Antibody Fv variants against a Cro/C1-type HTH protein

The target was a Cro/C1-type HTH DNA-binding domain-containing protein from Bacillales.

Target sequence: MKYELGRCLLNERLMESGKSAEWLAKDLLIKPERIYDFIENKRVMPLKIAISIADSIGCDVGALYELIPNEYELKGE

Starting Fv sequence: VH: QVQLVQSGAEVKKPGASVKVSCKASGYGFIRLAIHWVRQAPGQGLEWMGYINPGNGATKYNEKFKGKATMTSDTSASTAYMELSSLRSDDTAVYYCARGQGKAYYLKYWGQGTTVTVSS VL: DIVMTQSPSTLSASVGDRVTITCKASQSILKLLAWYQQKPGKAPKLLISDASKLHSGVPSRFSGSGSGTEFTLTISSLQPDDFATYFCQQYVNTPLTFGQGTKLEIK

Computed backbone of the complex, before any changes:
Amino acid sequence: MKYELGRCLLNERLMESGKSAEWLAKDLLIKPERIYDFIENKRVMPLKIAISIADSIGCDVGALYELIPNEYELKGE
Amino acid sequence: QVQLVQSGAEVKKPGASVKVSCKASGYGFIRLAIHWVRQAPGQGLEWMGYINPGNGATKYNEKFKGKATMTSDTSASTAYMELSSLRSDDTAVYYCARGQGKAYYLKYWGQGTTVTVSS
Amino acid sequence: DIVMTQSPSTLSASVGDRVTITCKASQSILKLLAWYQQKPGKAPKLLISDASKLHSGVPSRFSGSGSGTEFTLTISSLQPDDFATYFCQQYVNTPLTFGQGTKLEIK
């Protein structure tokens, strides 16, 4: 893998778009607790959900996470 | 053991600049953000921003845009913060810090670098 | 920016006392709150993350609770080593923001 996912940026993207986690949950017809889990980094977004989130809030799907170079490619262990 | 060791105290005149270093050891430097936090004398803590050393990406607190410039040297496992156009209210202790994993609560702190700006 | 407001600003207490420090956020931060202890001339020391998760090497007399906008740090039986300044910090959004601090003094 070229990148690892870093911190989830969903709450930043929500605030930038003037929307709440609760609004997003309603828009996607899912429980708010799933959105909270993503924001708290308890779960990584499945691709299908990430695409839907990006569409609902009007951002690039890649803007939902910080991207970190994969250290496995850079070191001899 | 994760360790962050900062450069020594600096005394500067108004209008000068200063570059504080933060040398990291005990972990994979490129994998985790280095944060900078300031504390003016007798005051609370103020987050200045971070740098991701793996790709050089930065995020600044808007208050410090144009004042602070964060860089890193991956070959030296060292992060830098440069403050430009110093004023007396830039007098503070400046900390570098790192989170635990990818979360932005700050587990590991440098010892702090005192920057004094006096005419 | 998410404003973090601590109360009280200064707290006088005796060894053995139970003390509580509160931290209020200007909007929901879920459970993404950390507590720090700072002694004069020293860097802050992380005590608690995720509102209630005690970090290794931190005495069990420290505990945290809360979610959303209201959080507490409790020291169940105050020890001499606990006289310090305490800060809360949210990490749901950048800019990361700290409370103004609570100075815990010996009575």

All structures and binding effects were predicted by computation, and none was measured.

The first mutant was L:Gln27→Tyr/L:Asn93→Ser (H: and L: mark the heavy and light chains, each numbered sequentially; target residues have no prefix). L:Gln27 in CDR-L1 had touched Met15, while L:Asn93 in CDR-L3 had hydrogen-bonded to Asn11 and contacted Glu12 and Met15. The pair scored above the start and became the baseline. Tyrosine kept Met15 and added a hydrogen bond to the Lys19 backbone, which may have outweighed serine's reduced packing.

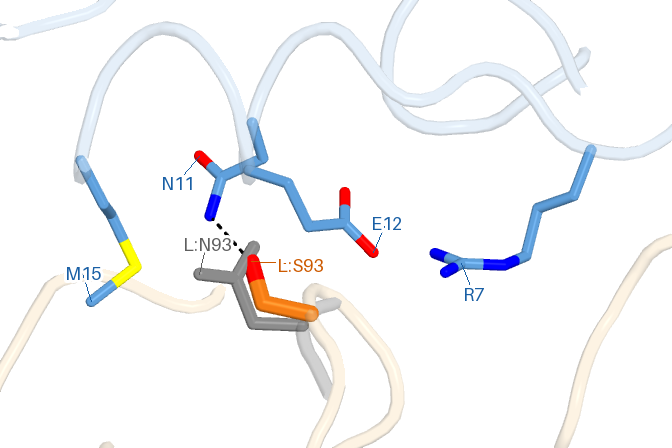
L:Asn93→Ser beside Asn11, Glu12 and Met15, with the old side chain gray, the new one orange and target residues blue. The close-ups each come from a single predicted structure, whose polar contacts are dashed; the text counts only contacts that most of the models share.

In H:Gly54→Asn/L:Tyr27→Arg/L:Leu30→Lys, the CDR-H2 glycine had lacked a steady partner, the tyrosine had engaged Met15 and Lys19, and the CDR-L1 leucine had rested on helical Tyr36, Ile39 and Glu40. This mutant was predicted to diminish binding greatly. It could not be placed reliably, although positive charges may suit these partly nonpolar patches poorly.

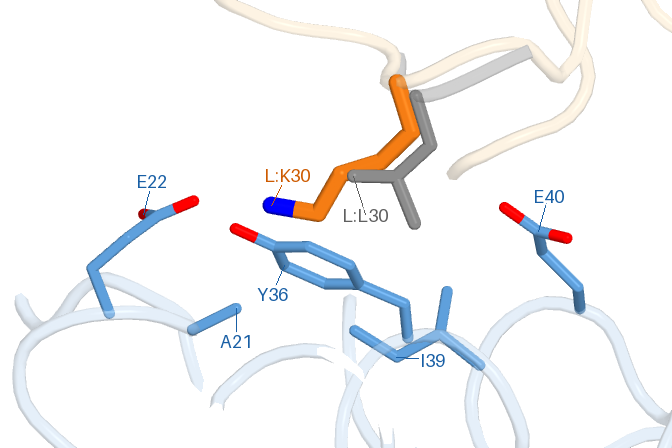
L:Leu30→Lys, overlaid on the earlier pose, near Tyr36, Ile39 and Glu40.

H:Lys102→Gln replaced a CDR-H3 residue that had hydrogen-bonded to the Leu5 backbone and contacted Gly6 and Asn41. It scored below the baseline. Glutamine only grazed Gly6, Arg7 and Ile68, and L:Ser93 lost its bond to Asn11. The shorter, neutral side chain probably could not span the same site.

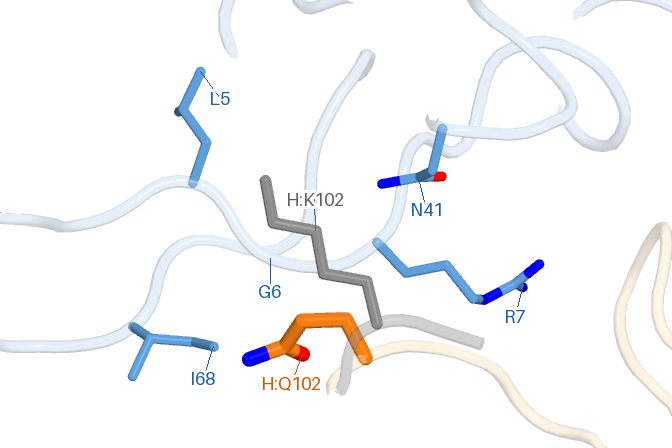
H:Lys102→Gln among Leu5, Gly6, Arg7 and Asn41.

L:Leu30→Gly removed the side chain lying against Tyr36, Ile39 and Glu40. Predicted binding was essentially unchanged, and leucine was retained. The glycine backbone hydrogen-bonded to Tyr36, L:Leu32 reached that ring, and L:Ser28 bonded to Glu22, perhaps compensating for the lost packing.

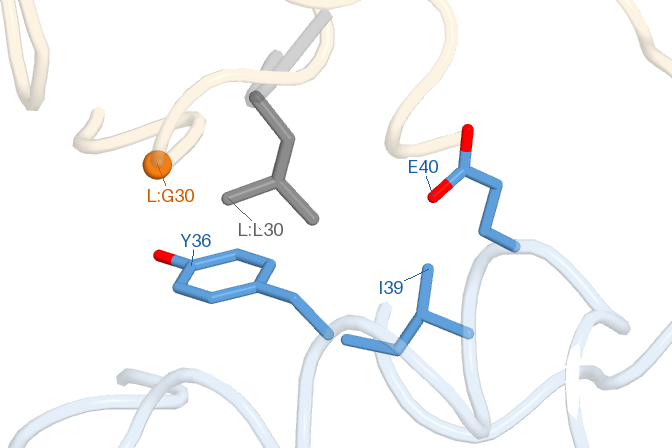
L:Leu30→Gly facing Tyr36, Ile39 and Glu40.

H:Tyr104→Phe/L:Tyr27→Phe/L:Leu30→Arg altered both CDR-L1 sites and a CDR-H3 tyrosine that had lain against Arg7 and hydrogen-bonded to Glu66. The combination scored far below the baseline and gave no dependable pose. Losing the hydroxyl that could bond to Glu66 may have contributed, but no replacement was isolated.

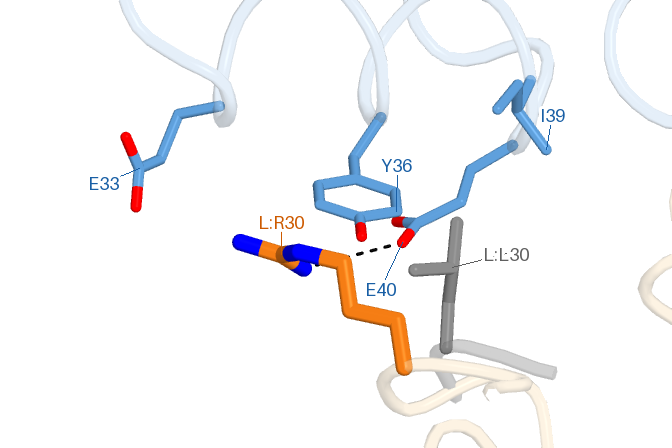
L:Leu30→Arg with Glu33, Tyr36, Ile39 and Glu40.

L:Ser93→Asn restored the starting residue where serine had bonded to Asn11 and touched Glu12. It was predicted to boost binding greatly and became the baseline. Asparagine kept those contacts and also packed against Asn11, which gained a bond from the L:Ser28 backbone. The larger amide apparently fitted this helix better. Only L:Tyr27 now differed from the start, so it accounted for the net gain.

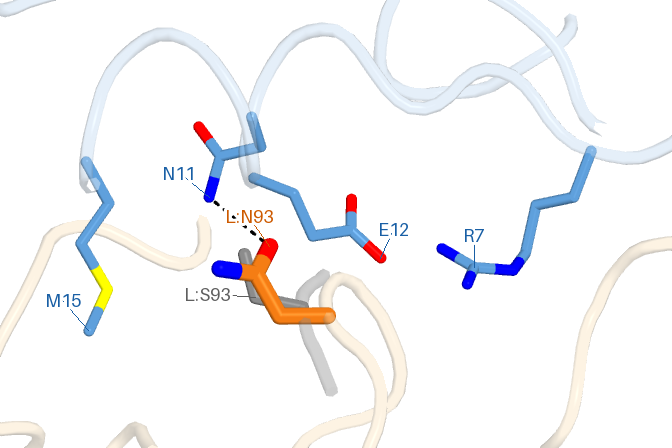
L:Ser93→Asn beside Arg7, Asn11, Glu12 and Met15.

Next came H:Gly54→His/L:Tyr27→Gln/L:Thr94→Ala. The glycine had no stable contact, and the threonine's backbone had bonded to Glu12. The tyrosine had covered Asn11, Leu14 and Met15 while bonding to the Met15 and Lys19 backbones. The mutant scored far below the baseline. Histidine reached Ile68 and Pro69 and alanine preserved the backbone bond, but glutamine touched only Met15, making lost CDR-L1 contact a plausible cause.

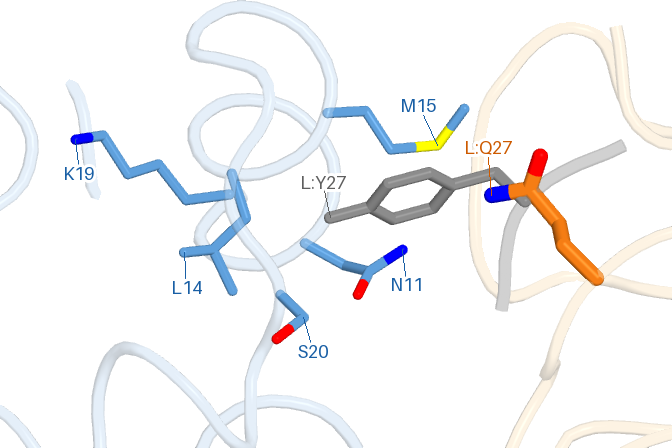
L:Tyr27→Gln near Asn11, Leu14, Met15 and Lys19.

L:Leu30→Tyr put an aromatic ring where leucine had met Tyr36, Ile39 and Glu40. It was predicted to diminish binding sharply. The ring kept only Tyr36, the pose shifted, and H:Lys102 lost its packing against Gly6 and Asn41. Since glycine had been tolerated, excess bulk seemed a likelier cause than missing leucine contacts.

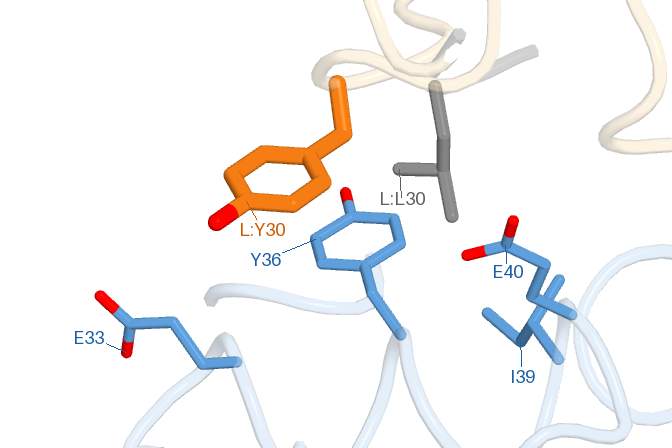
L:Leu30→Tyr facing Glu33, Tyr36, Ile39 and Glu40.

H:Tyr104→Trp/L:Tyr27→Gln/L:Asn93→Arg changed the residues that had contacted Arg7, the Met15 patch, and Asn11 and Glu12, respectively. It scored far below the baseline. With no trustworthy pose, crowding by tryptophan or arginine remained only a possibility.

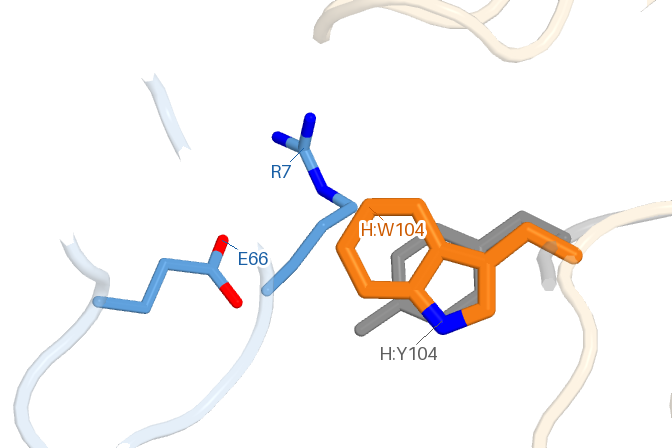
H:Tyr104→Trp, overlaid on the earlier pose, with Arg7 and Glu66.

L:Tyr27→Glu/L:Leu30→Arg introduced charges where uncharged side chains had covered the Met15 and Ile39 patches. A large drop in binding was predicted, and the complex could not be modelled with confidence. The cost of burying charges against nonpolar surface may have been responsible.

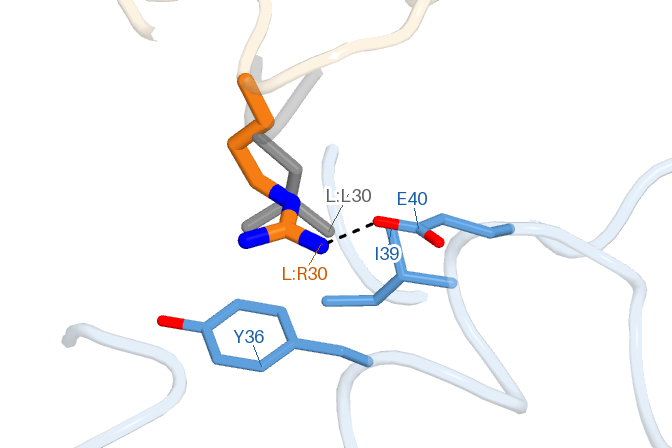
L:Leu30→Arg beside Tyr36, Ile39 and Glu40.

H:Gly54→His/L:Tyr27→Gln/L:Leu30→Tyr changed the residues over those same patches, along with the unengaged glycine. The result scored far below the baseline. Histidine met Ile68 and Pro69, and L:Tyr30 kept leucine's partners while adding Asn11 and Ala21, but glutamine retained only Met15. The added contacts did not explain the outcome; lost coverage at L:27 or strain at L:30 might.

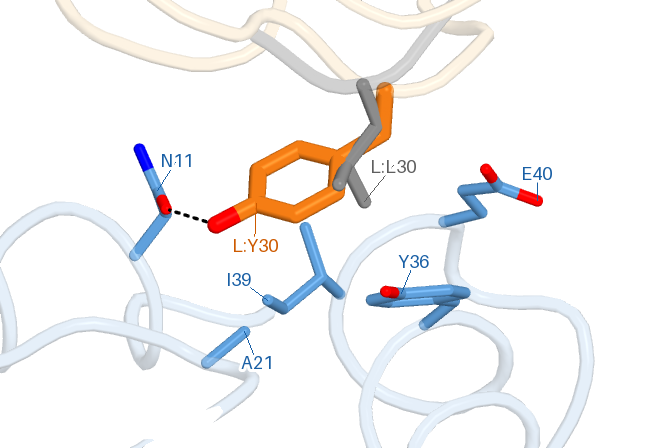
L:Leu30→Tyr among Asn11, Ala21, Tyr36, Ile39 and Glu40.

H:Gly101→Pro replaced a CDR-H3 residue with no lasting target contact. It scored about level with the baseline and was not carried forward. Proline only brushed Gly6, Arg7 and Ile68. In a shifted pose, H:Arg31 formed a salt bridge to Glu4 and engaged Ile68 and Pro69, while light-chain bonds to Arg7, Asn11 and Lys19 were lost, suggesting an even trade.

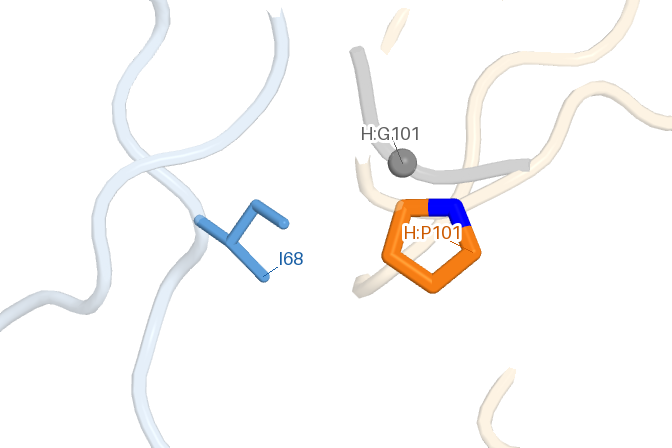
H:Gly101→Pro near Ile68, with the old binder overlaid on the new pose.

In L:Tyr27→His/L:Leu32→Lys, the tyrosine had spanned the Met15 patch and the CDR-L1 leucine had touched Glu40. The pair was predicted to diminish binding greatly. No reliable pose emerged to show why, or whether lysine could pair with Glu40.

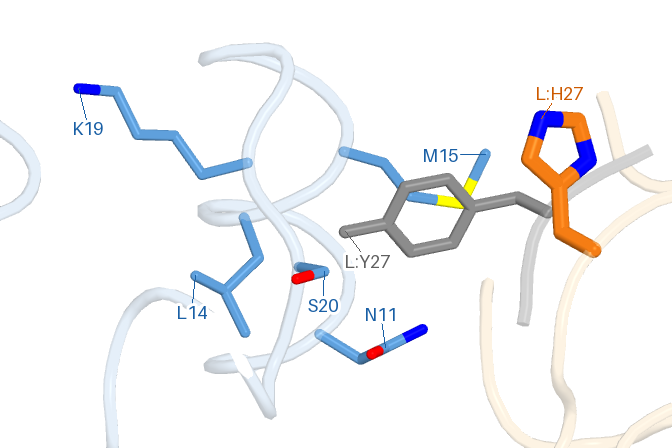
L:Tyr27→His with Asn11, Leu14, Met15 and Lys19.

L:Asn93→Tyr exchanged the amide that had bonded to Asn11 and lain against Glu12. This single replacement scored far below the baseline and left the pose uncertain. The ring was probably too large for a site that had also favored asparagine over the smaller serine.

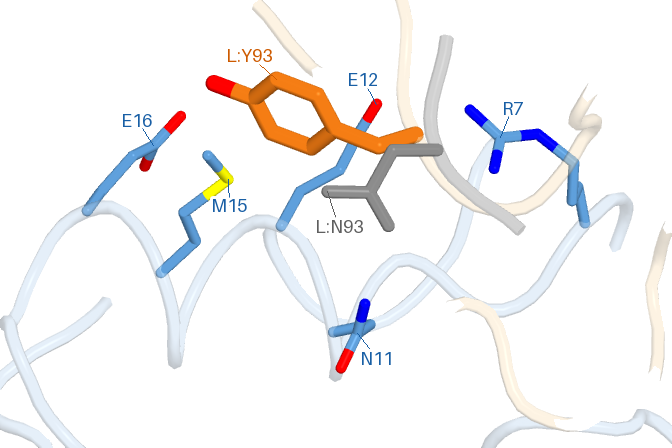
L:Asn93→Tyr near Asn11, Glu12, Met15 and Glu16.

H:Gly54→His/H:Gly101→Pro/L:Tyr27→Met replaced two glycines without steady partners and the tyrosine covering Asn11, Leu14 and Met15. Together they were predicted to boost binding, and the mutant became the baseline. Methionine contacted Met15, histidine met Pro69, and proline stayed peripheral. As the pose shifted, H:Ile30 reached Pro69, and H:Arg31 engaged Ile68 and the Pro69 backbone. Broader heavy-chain contact combined with nonpolar packing at Met15 may explain the gain, although no one replacement could be credited.

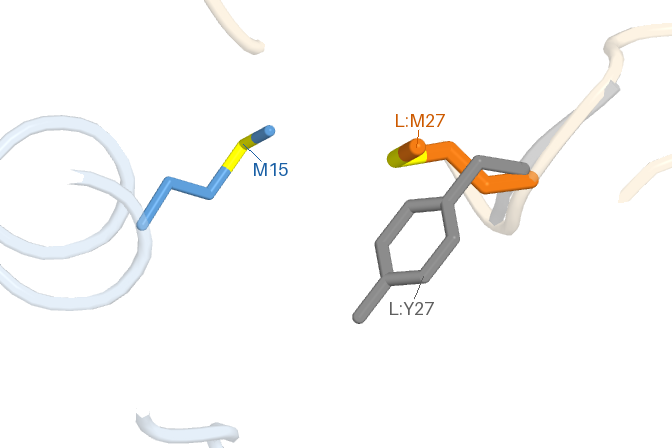
L:Tyr27→Met beside Met15, with the old binder overlaid on the new pose.

H:Phe29→Asp changed a CDR-H1 residue that had only skimmed Glu71. It scored below the baseline. Aspartate found no steady partner, H:Ile30 left Pro69, and H:Tyr50 lost its bond to Glu66. Phenylalanine here commonly supports the loop from within, so the effect was probably indirect.

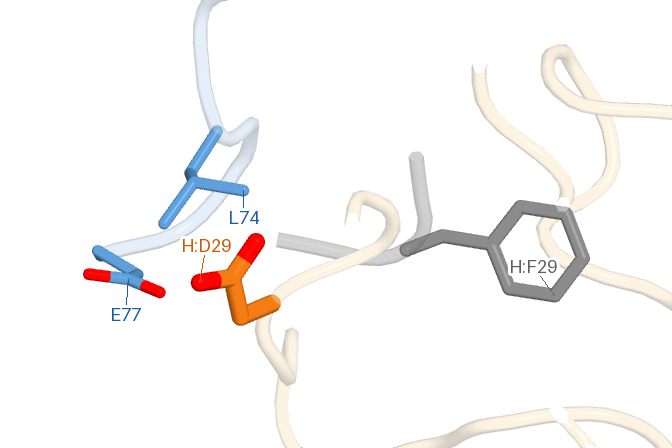
H:Phe29→Asp with Leu74 and Glu77, the old binder overlaid on the new pose.

In H:Asn52→Arg/H:His54→Asn/H:Pro101→Tyr, the histidine had rested on Pro69, the CDR-H2 asparagine had grazed Glu66, and the proline had brushed Gly6, Arg7 and Ile68. The set was predicted to diminish binding. Arginine formed a salt bridge with Glu66, H:Asn54 kept Pro69, and tyrosine met Glu4 and Ile68. However, H:Ile30 lost Pro69 and H:Arg31 lost Ile68, suggesting that the larger residues displaced CDR-H1.

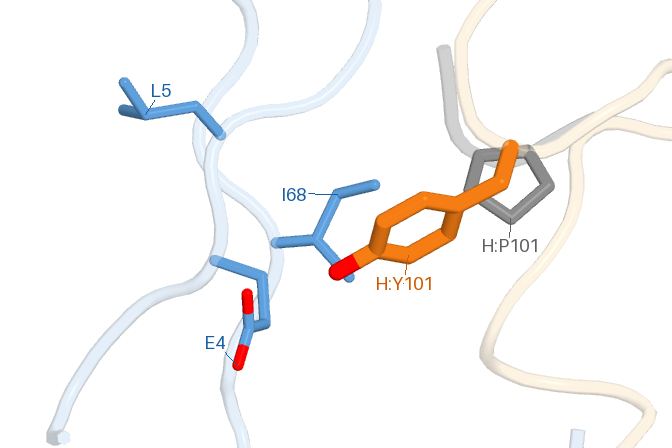
H:Pro101→Tyr near Glu4, Leu5 and Ile68.

The best design in the series differed from the start by H:Gly54→His/H:Gly101→Pro/L:Gln27→Met. It scored far above the start, and its interface was modelled with confidence.

Final Fv sequence: VH: QVQLVQSGAEVKKPGASVKVSCKASGYGFIRLAIHWVRQAPGQGLEWMGYINPHNGATKYNEKFKGKATMTSDTSASTAYMELSSLRSDDTAVYYCARGQPKAYYLKYWGQGTTVTVSS VL: DIVMTQSPSTLSASVGDRVTITCKASMSILKLLAWYQQKPGKAPKLLISDASKLHSGVPSRFSGSGSGTEFTLTISSLQPDDFATYFCQQYVNTPLTFGQGTKLEIK

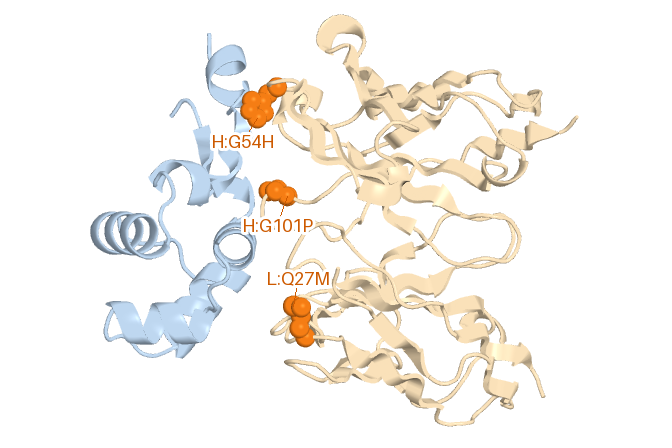
The final complex, with the target pale blue, the binder pale orange and side chains that differ from the start as orange spheres.

Overall, the predictions favored a light chain fitted closely to the helix bearing Asn11, Glu12 and Met15. Asparagine at L:93 was strongly preferred to serine or tyrosine, with L:Val92 and L:Thr94 contacting the target on either side. L:27 favored a large, uncharged side chain with nonpolar surface: tyrosine, or methionine alongside H:His54 and H:Pro101. L:Leu30 and L:Leu32 covered Ile39 and Glu40, though glycine was tolerated at L:30.

On the heavy chain, the predictions favored keeping H:Lys102 near Asn41 and phenylalanine at H:29. The best model also had H:Tyr50 and H:Tyr104 bonding to Glu66, H:Arg31 pairing with Glu4, and H:Ile30 and H:His54 against Pro69. The predictions argued against tyrosine at L:30 and against charges at L:27, L:30 and L:32, although those charges were tested only alongside other replacements.